An antibody that is to hold a small, highly charged protein surface faces a mixed chemical problem. The site considered here, on an Arm DNA-binding domain-containing protein from Bacteroidales, combines helices and loops. Its helices offer a lysine (Lys63), two glutamates (Glu70 and Glu73) and an arginine (Arg96) close to greasier ground at Leu67, Tyr71 and Cys97. Its loops, around Asn100 to Cys102, offer mostly polar groups and exposed backbone. A binder has to bury the greasy part without leaving the charges unanswered. Every structure and every outcome described below was computed; nothing was measured.

Target, Arm DNA-binding domain-containing protein: MATLKLTIFKAKVLKNGRHKIRVAVCHKRETSYIVTNFIIDSESQFKNGQVVKRPDASIMNTKLRNLLNEYQEALDSIKNPSLYDCSQLKNLIVHRCQSNTCPSFKEVSTTYVHIHQC

Starting antibody, heavy-chain and light-chain variable domains: VH: QVQLVQSGAEVKKPGSSVKVSCKASGGIFSNYAFSWVRQAPGQGLEWMGGIKLLFGFINYAQKFQGRVTITADESTSTAYMELSSLRSEDTAVYYCARSEGGRSVGGMSYWGRGTLVTVSS VL: DIQMTQSPSTLSASVGDRVTITCRASEGIEDDLAWYQQKPGKAPKLLIYKASNLQSGVPSRFSGSRSGTEFTLTISSLQPDDFATYYCQQYFNSPWTFGGGTKVEIK

Co-folded model of the target and the binder:
Amino acid sequence: MATLKLTIFKAKVLKNGRHKIRVAVCHKRETSYIVTNFIIDSESQFKNGQVVKRPDASIMNTKLRNLLNEYQEALDSIKNPSLYDCSQLKNLIVHRCQSNTCPSFKEVSTTYVHIHQC
Amino acid sequence: QVQLVQSGAEVKKPGSSVKVSCKASGGIFSNYAFSWVRQAPGQGLEWMGGIKLLFGFINYAQKFQGRVTITADESTSTAYMELSSLRSEDTAVYYCARSEGGRSVGGMSYWGRGTLVTVSS
Amino acid sequence: DIQMTQSPSTLSASVGDRVTITCRASEGIEDDLAWYQQKPGKAPKLLIYKASNLQSGVPSRFSGSRSGTEFTLTISSLQPDDFATYYCQQYFNSPWTFGGGTKVEIK
């Protein structure tokens, strides 16, 4: 069963040591990542799946929980997830959350996998 | 209580741009999708695009691609729509509307009162 | 783009009549369809979401249903407050699209 959780890459940092928070999509013993727009100042501000040690941590955690819940709803709407590899499943979760479409992959990005199940 | 307060009516010349604002109250602003829908006099509703800050999603109807820019500022809880290269056919009431989050909830449940934009020489 | 074909465009009815408005999607949209009511000079008001769910505060005389790609809004007994224009709208795929509208007028 595919799973979703919040994480950071400890070794992959932005300028001045900052980290983007990611959603890890675990499926078929592989992991793919959805980058979020949430940024923390150091790895010490992320513990046990939650933002800590900053004044706005409570608000950030509420938004992150809502974001994770919406991705979970998108995942739950996919009838046969076993038809997809991990990267394909991640892409479908993102597109379903945005507008519930099977993307027609063209010249947008080389990192996208073409999913044609519509 | 949820309110969407739009900026006032505008009269514009062809070729210019207009930027309409929509200030939202109620809930966490980034959790909601905000759409822009226009209605020309005596005509139906036309979705232009929308934004959802929680994910960084911005979508435009292809008809407006290249002329419309939708942005939002969470610090002021305000969404914006800018339409450039205005023509007389762009004369319409421009609505902002809010959708709840997630797939299990749908539709635009809260609407602004509309902003009349008149494009005339 | 998903096209929404709404019929009829105009409907004359009396208070107490059962009113049926239909909307057909050009392709499958699951249940991602909403119905709106709009009165002159006012913003649209959400009536139905997910094809058949009544929005909070909407009278129970309104109902929505789906058969494949065909969607129906029904007003079981028309009231004076119900004379308005009605729109369907899909939110299955971007761009979101509306039907052409149905004006319900006094007979």
């Amino acid at each position: 069963m595919a799973t979703l959780k919040l994480t950071i890459f400890k070794a992959k940092v932005l300028k001045n040591g900052r980290h983007k928070i990611r959603v890890a999509v675990c499926h078929k013993r592989e992991t793919s990542y959805i980058v979020t727009n949430f940024i923390i100042d150091s790895e010490s501000q992320f513990k046990n799946g939650q933002v800590v040690k900053r004044p706005d941590a409570s608000i950030m955690n509420t938004k992150l929980r809502n974001l994770l819940n919406e991705y979970q709803e998108a995942l739950d709407s996919i009838k046969n997830p076993s038809l997809y590899d991990c990267s394909q499943l991640k892409n479908l979760i993102v597109h379903r959350c945005q507008s519930n479409t099977c993307p027609s992959f063209k010249e947008v990005s080389t990192t996208y996998v073409h999913i044609h199940q519509c | 209580q949820v309110q969407l307060v739009q900026s006032g009516a505008e009269v514009k010349k062809p070729g210019s741009s207009v930027k309409v604002s929509c200030k939202a109250s109620g809930g966490i602003f980034s959790n909601y999708a905000f759409s822009w829908v226009r209605q020309a006099p005596g005509q139906g509703l036309e979705w232009m695009g929308g934004i959802k800050l929680l994910f960084g999603f911005i979508n435009y109807a292809q008809k407006f691609q290249g002329r419309v820019t939708i942005t939002a500022d969470e610090s002021t809880s305000t969404a914006y729509m800018e339409l450039s290269s205005l023509r007389s056919e762009d004369t319409a009431v421009y609505y902002c509307a809010r959708s709840e989050g997630g797939r299990s909830v749908g539709g635009m449940s809260y609407w602004g009162r509309g902003t009349l934009v008149t494009v005339s020489s | 783009d998903i096209q929404m074909t709404q019929s009829p465009s105009t409907l004359s009815a009396s208070v107490g009549d059962r009113v049926t408005i239909t909307c057909r999607a050009s392709e499958g949209i699951e249940d991602d369809l909403a119905w709106y009511q709009q009165k002159p000079g006012k913003a649209p008001k959400l009536l139905i979401y997910k094809a058949s769910n009544l929005q909070s505060g909407v009278p129970s005389r309104f109902s929505g249903s789906r058969s494949g790609t065909e969607f129906t809004l029904t007003i079981s007994s028309l009231q004076p407050d119900d004379f308005a224009t009605y729109y369907c709208q899909q939110y299955f795929n971007s761009p979101w699209t509306f039907g052409g509208g149905t004006k319900v007028e006094i007979k």

Antibody residues are numbered sequentially along each chain. In the starting model, the heavy chain did most of the work. From CDR-H2, Leu54 and Phe55 covered target residues around Leu67, Phe57 lay against Cys97 and Gln98, and Lys52 formed a salt bridge with Glu70. Framework Glu74 paired with Lys63, and in CDR-H1 Asn31 hydrogen-bonded to Asn66. In CDR-H3, Arg103 sat close to the target's Arg96, a like charge.

The first candidate carried one substitution in CDR-H1, heavy-chain Ser30 to Tyr. It ranked better than the starting antibody and became the parent. Ser30 had made only a marginal contact with the target's Lys63, whereas Tyr30 lay firmly against it. The likely reason is size: a broad aromatic side chain can cover the long lysine side chain in a way that serine cannot. Light-chain Phe92 and Asn93 also gained contacts with His95 in this model, which may have contributed.

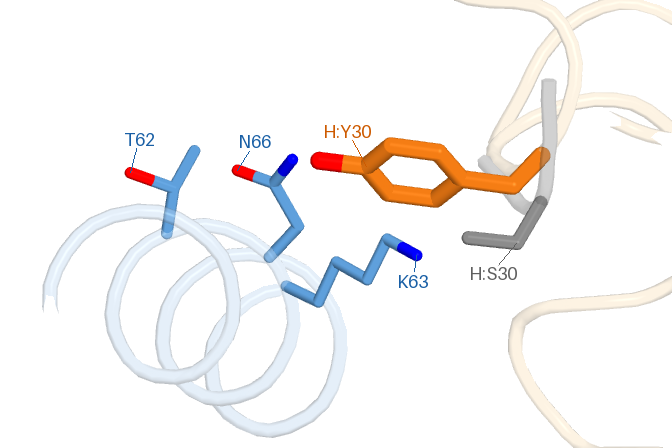
Heavy-chain Ser30 to Tyr near target residues Thr62, Lys63 and Asn66, with the old side chain in gray, the new one in orange and the target in blue. The close-ups each come from a single predicted structure, whose polar contacts are dashed; the text counts only contacts that most of the models share.

The next candidate combined three substitutions: heavy-chain Tyr30 to Asp, heavy-chain Arg103 to Leu and light-chain Glu30 to Asp. Predicted binding was weaker, and the parent was kept. Asp30 formed a salt bridge with Lys63, and Leu103 still lay against Ala74 and Arg96, so neither of those contacts accounts for the loss. On the light chain, in CDR-L1, Glu30 had paired with Arg96; the shorter Asp30 hardly reached it, probably for want of length. The light-chain contacts with His95 disappeared as well. With three changes made together, the blame cannot be assigned to one.

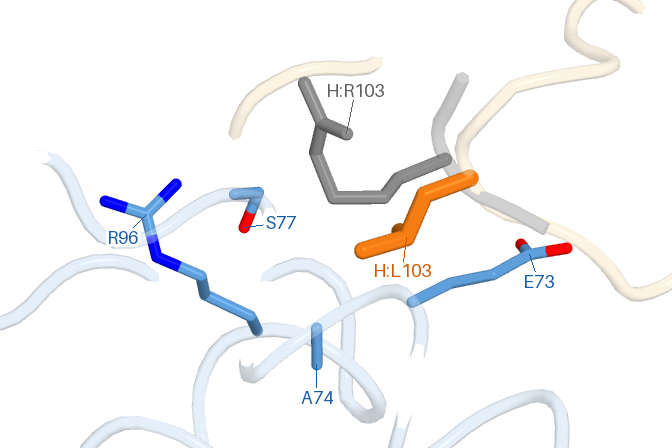
Heavy-chain Arg103 to Leu near target residues Glu73, Ala74, Ser77 and Arg96.

Another triple followed: heavy-chain Tyr30 to Ser, light-chain Glu30 to Ile and light-chain Phe92 to Tyr. This candidate also ranked worse than the parent, which stood unchanged. Ser30 returned to a marginal contact with Lys63. Ile30, having no charge, could not keep the salt bridge with Arg96 and touched nothing steadily. In CDR-L3, Tyr92 lost most of the hold that Phe92 had on His95. Each position gave up something, and the model does not show which loss mattered most.

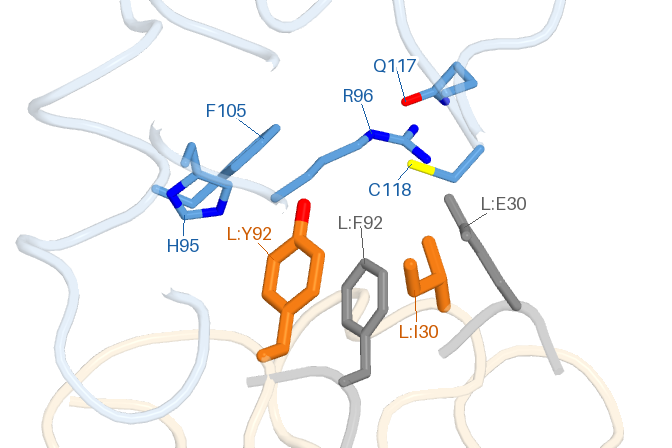
Light-chain Phe92 to Tyr and Glu30 to Ile near target residues His95, Arg96, Phe105, Gln117 and Cys118.

Light-chain Asp32 to Tyr, a single substitution in CDR-L1, left predicted binding about the same, and the parent remained in place. Neither Asp32 nor Tyr32 had a steady contact with the target. The antibody did settle differently: heavy-chain Phe57 and Asn59 gained contacts with Cys97 and the backbone of Gln98, while light-chain Phe92 and Asn93 lost theirs with His95. These gains and losses may simply have offset each other.

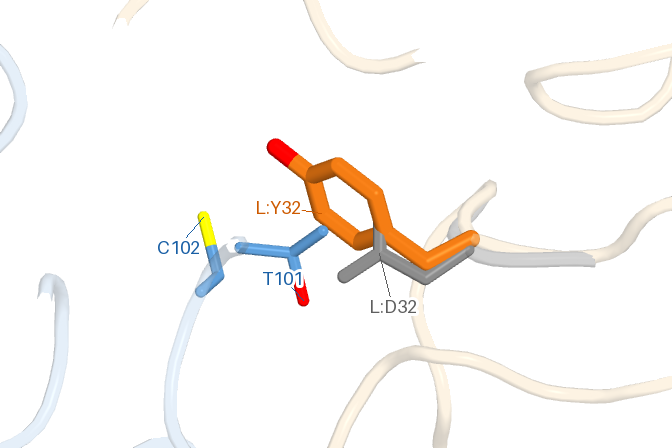
Light-chain Asp32 to Tyr near target residues Thr101 and Cys102, with the old binder laid onto the new pose.

In CDR-H3, heavy-chain Gly101 to Thr was tested alone. The candidate ranked level with the parent and was not carried forward. Gly101, with no side chain to offer, had only grazed Glu70; Thr101 formed a hydrogen bond with it, as its hydroxyl group would allow. Lys52 gained a hydrogen bond to the backbone of Cys97, but light-chain Trp96 lost its packing against Ser99. A new polar contact was evidently not enough, by itself, to move the prediction.

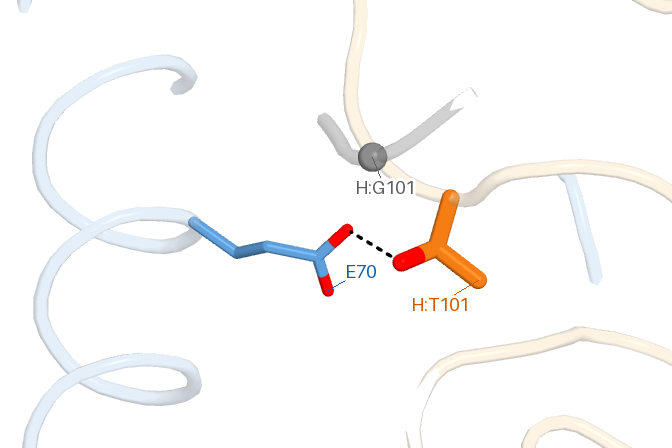
Heavy-chain Gly101 to Thr near target residue Glu70.

Three heavy-chain substitutions were then combined: Asn31 to Thr, Asn59 to Gln and Arg103 to Ser. Predicted binding was again about the same, so the parent held its place. Thr31 lost the hydrogen bond that Asn31 had made to Asn66, although Tyr30 picked one up. In CDR-H2, the longer Gln59 lay against Cys102 and Pro103, where Asn59 had only grazed Gln98 and Asn100. Ser103 kept contact with Ala74 but, being small and uncharged, no longer met Arg96. The set appears to have traded contacts rather than added any net benefit.

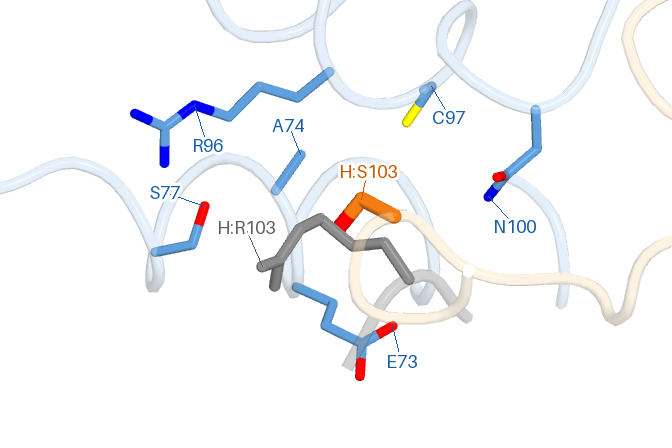
Heavy-chain Arg103 to Ser near target residues Glu73, Ala74, Ser77, Arg96, Cys97 and Asn100.

Light-chain Glu30 to Ser was the only change in the following candidate, which ranked much as the parent did and did not replace it. The salt bridge between Glu30 and Arg96 was gone. In its place, Ser30 hydrogen-bonded to Tyr112 through its side chain and to Glu107 through its backbone. The salt bridge therefore seems dispensable in the model, perhaps because these polar contacts compensated for it.

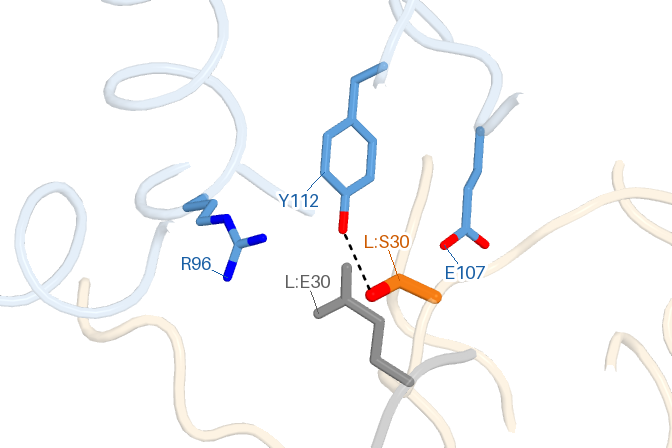
Light-chain Glu30 to Ser near target residues Arg96, Glu107 and Tyr112.

Heavy-chain Leu54 to Phe, a single substitution in CDR-H2, made predicted binding far weaker, and the parent stayed. Leu54 had lain against Lys63, Asn66 and Leu67. Phe54 abandoned all three and rested on Glu70 instead, the antibody shifted on the target, and the salt bridge between Lys52 and Glu70 broke. The ring was probably too bulky for the space that leucine had filled. Extra greasy surface was no help where the shape did not suit it.

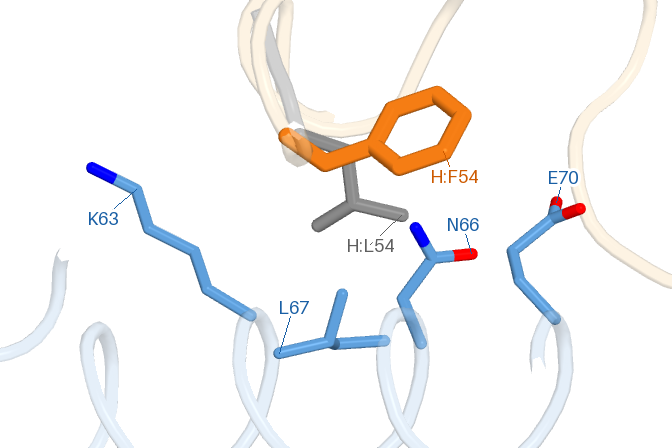
Heavy-chain Leu54 to Phe near target residues Lys63, Asn66, Leu67 and Glu70.

The next set was heavy-chain Asn31 to Asp, light-chain Phe92 to Arg and light-chain Trp96 to Phe. It ranked worse, leaving the parent as before. Arg92 made new hydrogen bonds to Thr101 and the backbone of Cys102, yet Asp31 lost the bond to Asn66, and Phe96 lost all steady contact where Trp96 had held Ser99. The antibody also shifted, and Lys52 again lost Glu70. Phenylalanine lacks the ring nitrogen that lets tryptophan hydrogen-bond, which may explain part of the loss; the set does not separate the three effects.

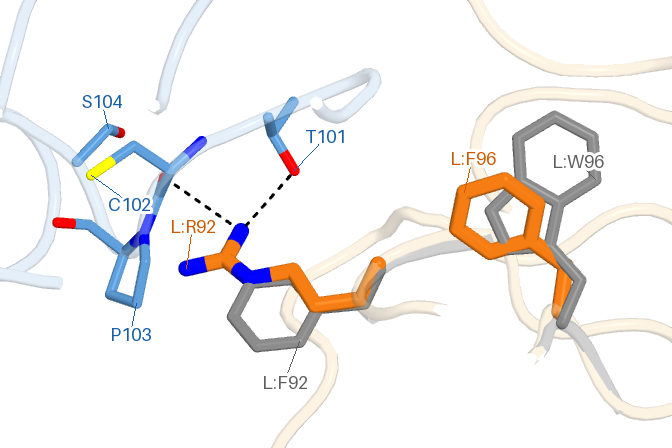
Light-chain Phe92 to Arg and Trp96 to Phe near target residues Thr101, Cys102, Pro103 and Ser104, with the old binder laid onto the new pose.

Heavy-chain Arg103 to Trp was tried alone on the same parent, and the prediction barely moved; the parent was retained. Trp103 lay against Glu73, Ala74, Ser77 and Arg96 and hydrogen-bonded to the backbone of Glu73. It also removed the like charge near Arg96. Against that, light-chain Trp96 lost its hydrogen bond to the backbone of Ser99. The broad aromatic surface seems to have been an adequate substitute for arginine here, but no more than that.

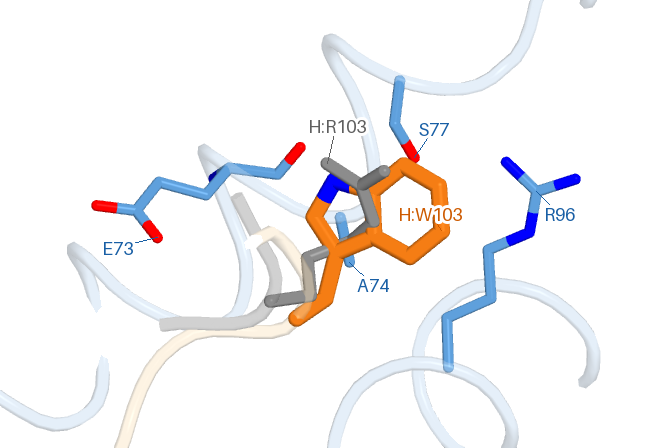
Heavy-chain Arg103 to Trp near target residues Glu73, Ala74, Ser77 and Arg96.

Heavy-chain Gly101 to Thr returned in the next candidate, now with heavy-chain Val105 to Ala and light-chain Ser94 to Leu. Predicted binding was stronger, and all three substitutions passed into a new parent that already held Tyr30. Thr101 hydrogen-bonded to Glu70 as before. Ala105 lay against Asn100 and Thr101, where Val105 had made no steady contact, and Leu94 covered Gln98, where Ser94 had only brushed Thr101. The antibody shifted, and Arg103 moved away from Arg96. Since Thr101 alone had been neutral on the earlier parent, the gain probably depended on the other changes or on the combination.

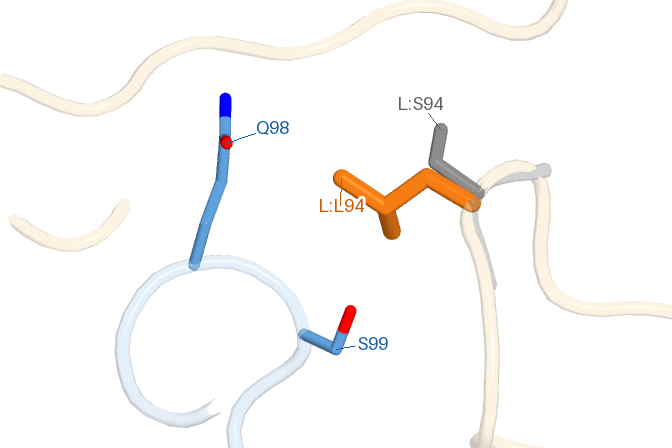
Light-chain Ser94 to Leu near target residues Gln98 and Ser99, with the old binder laid onto the new pose.

On this parent, heavy-chain Gly56 to Leu, Ser99 to Thr and Arg103 to Trp were combined. The candidate ranked far worse and was set aside. Leu56 gained contact with Asn37, and Thr99 grazed Asn100 much as Ser99 had. Arg103, however, now formed a salt bridge with Glu73, and uncharged Trp103 could not replace it. The antibody shifted too, costing Phe57 its packing on Cys97. Losing the charge pair is a plausible contributor, but not a proven cause.

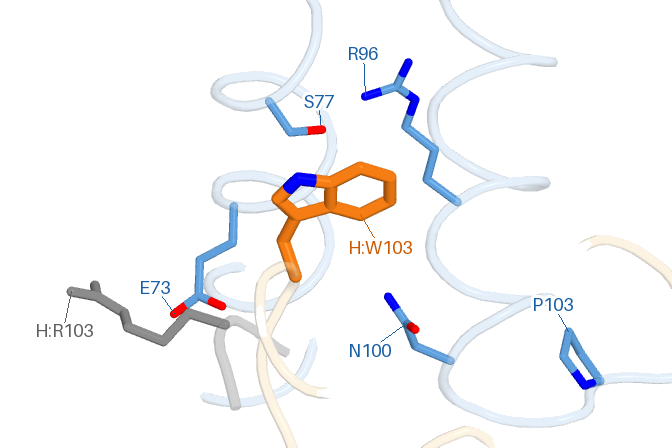
Heavy-chain Arg103 to Trp near target residues Glu73, Ser77, Arg96, Asn100 and Pro103.

Heavy-chain Glu100 to Phe, light-chain Tyr91 to Phe and light-chain Phe92 to Trp came next, and together they weakened predicted binding, so the parent stood. Phe100 lost the backbone hydrogen bond that Glu100 had made to Asn100. Phe91 touched the target as lightly as Tyr91 had, while Trp92 gained packing on Thr101 and Cys102. That gain did not offset the whole: the salt bridges from Lys52 to Glu70 and from Arg103 to Glu73 both vanished. Which substitution disturbed them is unclear.

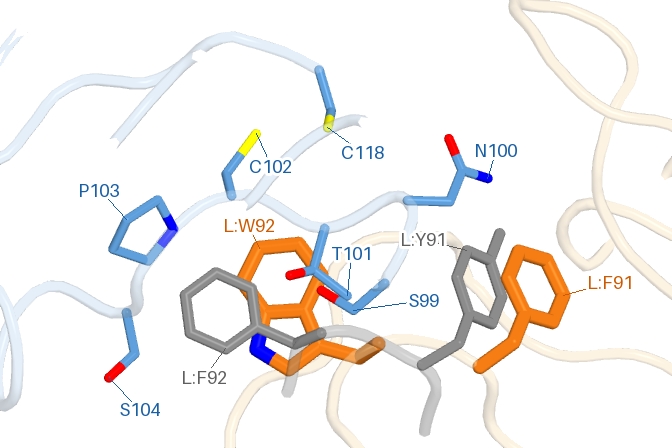
Light-chain Phe92 to Trp and Tyr91 to Phe near target residues Ser99, Asn100, Thr101, Cys102, Pro103, Ser104 and Cys118.

The following candidate joined heavy-chain Phe55 to Arg with light-chain Tyr91 to Asn and light-chain Phe92 to Met. It ranked far worse, and the parent was unchanged. Arg55 formed a salt bridge with Glu70 and still lay against Leu67 and Cys97, but gave up Tyr71. Asn91 and Met92 each kept only slight contact. The antibody shifted, and Gly102 lost its backbone hydrogen bond to Glu70. A charged side chain was probably a poor exchange for an aromatic one on this greasy patch, though the light-chain changes may share the blame.

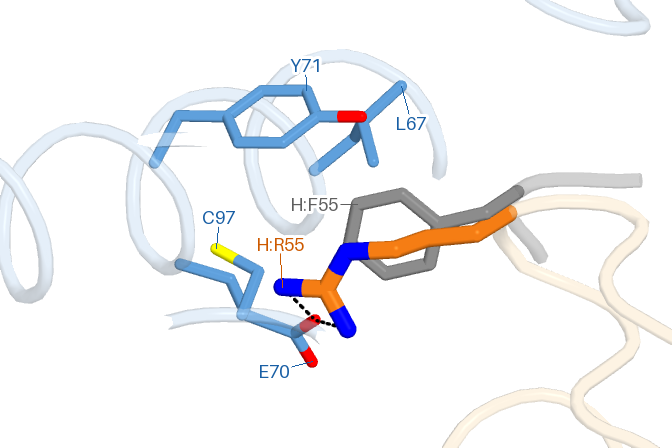
Heavy-chain Phe55 to Arg near target residues Leu67, Glu70, Tyr71 and Cys97.

Heavy-chain Thr101 to Arg, made alone, gave weaker predicted binding, and threonine was kept. Arg101 exchanged the hydrogen bond to Glu70 for a salt bridge with the same residue. The antibody shifted, however; Arg103 lost its contacts with Glu73 and lay against Arg96 instead, and Glu100 lost its bond to Asn100. The new charge pair apparently did not repay those losses.

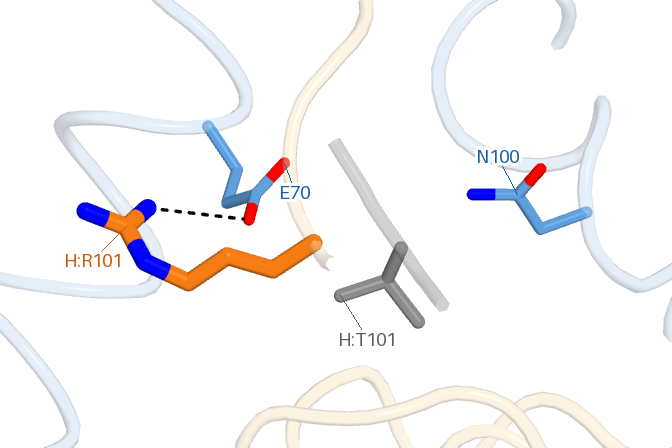
Heavy-chain Thr101 to Arg near target residues Glu70 and Asn100.

Light-chain Leu94 to Ala was also made alone; it ranked worse, and leucine stayed. Leu94 had lain against Gln98, while Ala94 had no steady contact, most likely because its side chain was too short. Arg103 lost its salt bridge with Glu73 as well.

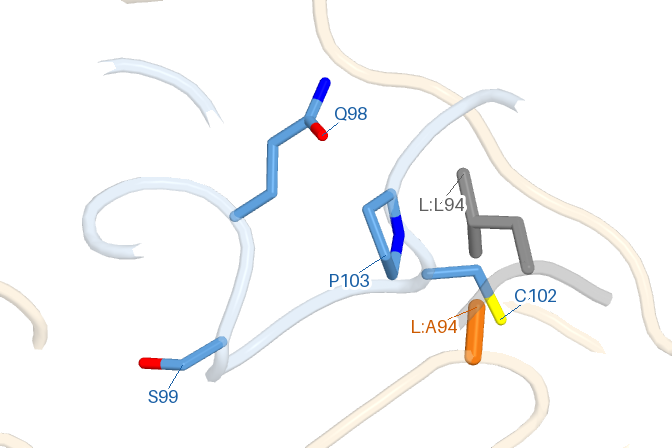
Light-chain Leu94 to Ala near target residues Gln98, Ser99, Cys102 and Pro103.

The best design overall was therefore the parent carrying heavy-chain Ser30 to Tyr, Gly101 to Thr and Val105 to Ala, with light-chain Ser94 to Leu. It ranked far better than the starting antibody, though whether it truly binds is unknown.

Final antibody, heavy-chain and light-chain variable domains: VH: QVQLVQSGAEVKKPGSSVKVSCKASGGIFYNYAFSWVRQAPGQGLEWMGGIKLLFGFINYAQKFQGRVTITADESTSTAYMELSSLRSEDTAVYYCARSETGRSAGGMSYWGRGTLVTVSS VL: DIQMTQSPSTLSASVGDRVTITCRASEGIEDDLAWYQQKPGKAPKLLIYKASNLQSGVPSRFSGSRSGTEFTLTISSLQPDDFATYYCQQYFNLPWTFGGGTKVEIK

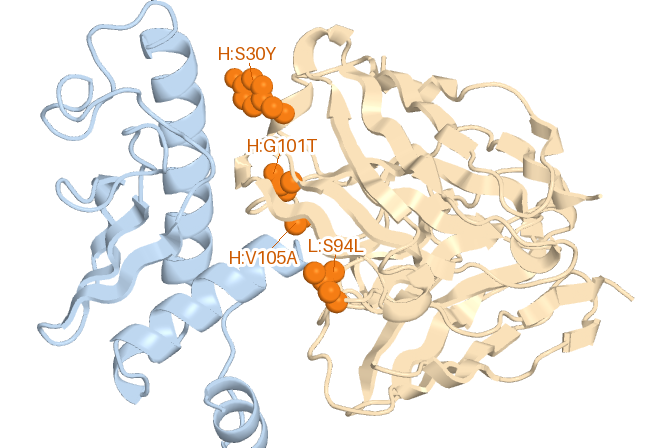
The whole final complex, with the target in pale blue, the binder in pale orange and the side chains that differ from the start as orange spheres.

The predictions favored a binder whose heavy chain fills the greasy part of this site with side chains of the right size and answers the charges around it. Position 54 wanted leucine: phenylalanine, tested alone, was far worse. Position 55 appeared to want an aromatic side chain against Leu67 and Tyr71, though arginine was tried there only in company. Position 30 favored tyrosine over serine beside Lys63; aspartate, despite its salt bridge, appeared only in a losing set. At 101, threonine was preferable to arginine, but its advantage over glycine showed only in combination.

Arginine at 103 suited the final arrangement, where it paired with Glu73; on the earlier parent, tryptophan had done equally well. Lys52, facing Glu70, and Glu74, facing Lys63, were never varied, but their charges complemented the target's. On the light chain, position 94 needed the reach of leucine rather than alanine. Position 30 tolerated serine, so its salt bridge with Arg96 was not essential. Replacements for Phe92 never improved the prediction, but none was tested alone.

The models advised against added bulk at position 54, and against judging a substitution by its new contact alone. Several candidates gained a salt bridge or a hydrogen bond and still ranked worse, often as the antibody shifted and contacts elsewhere were lost.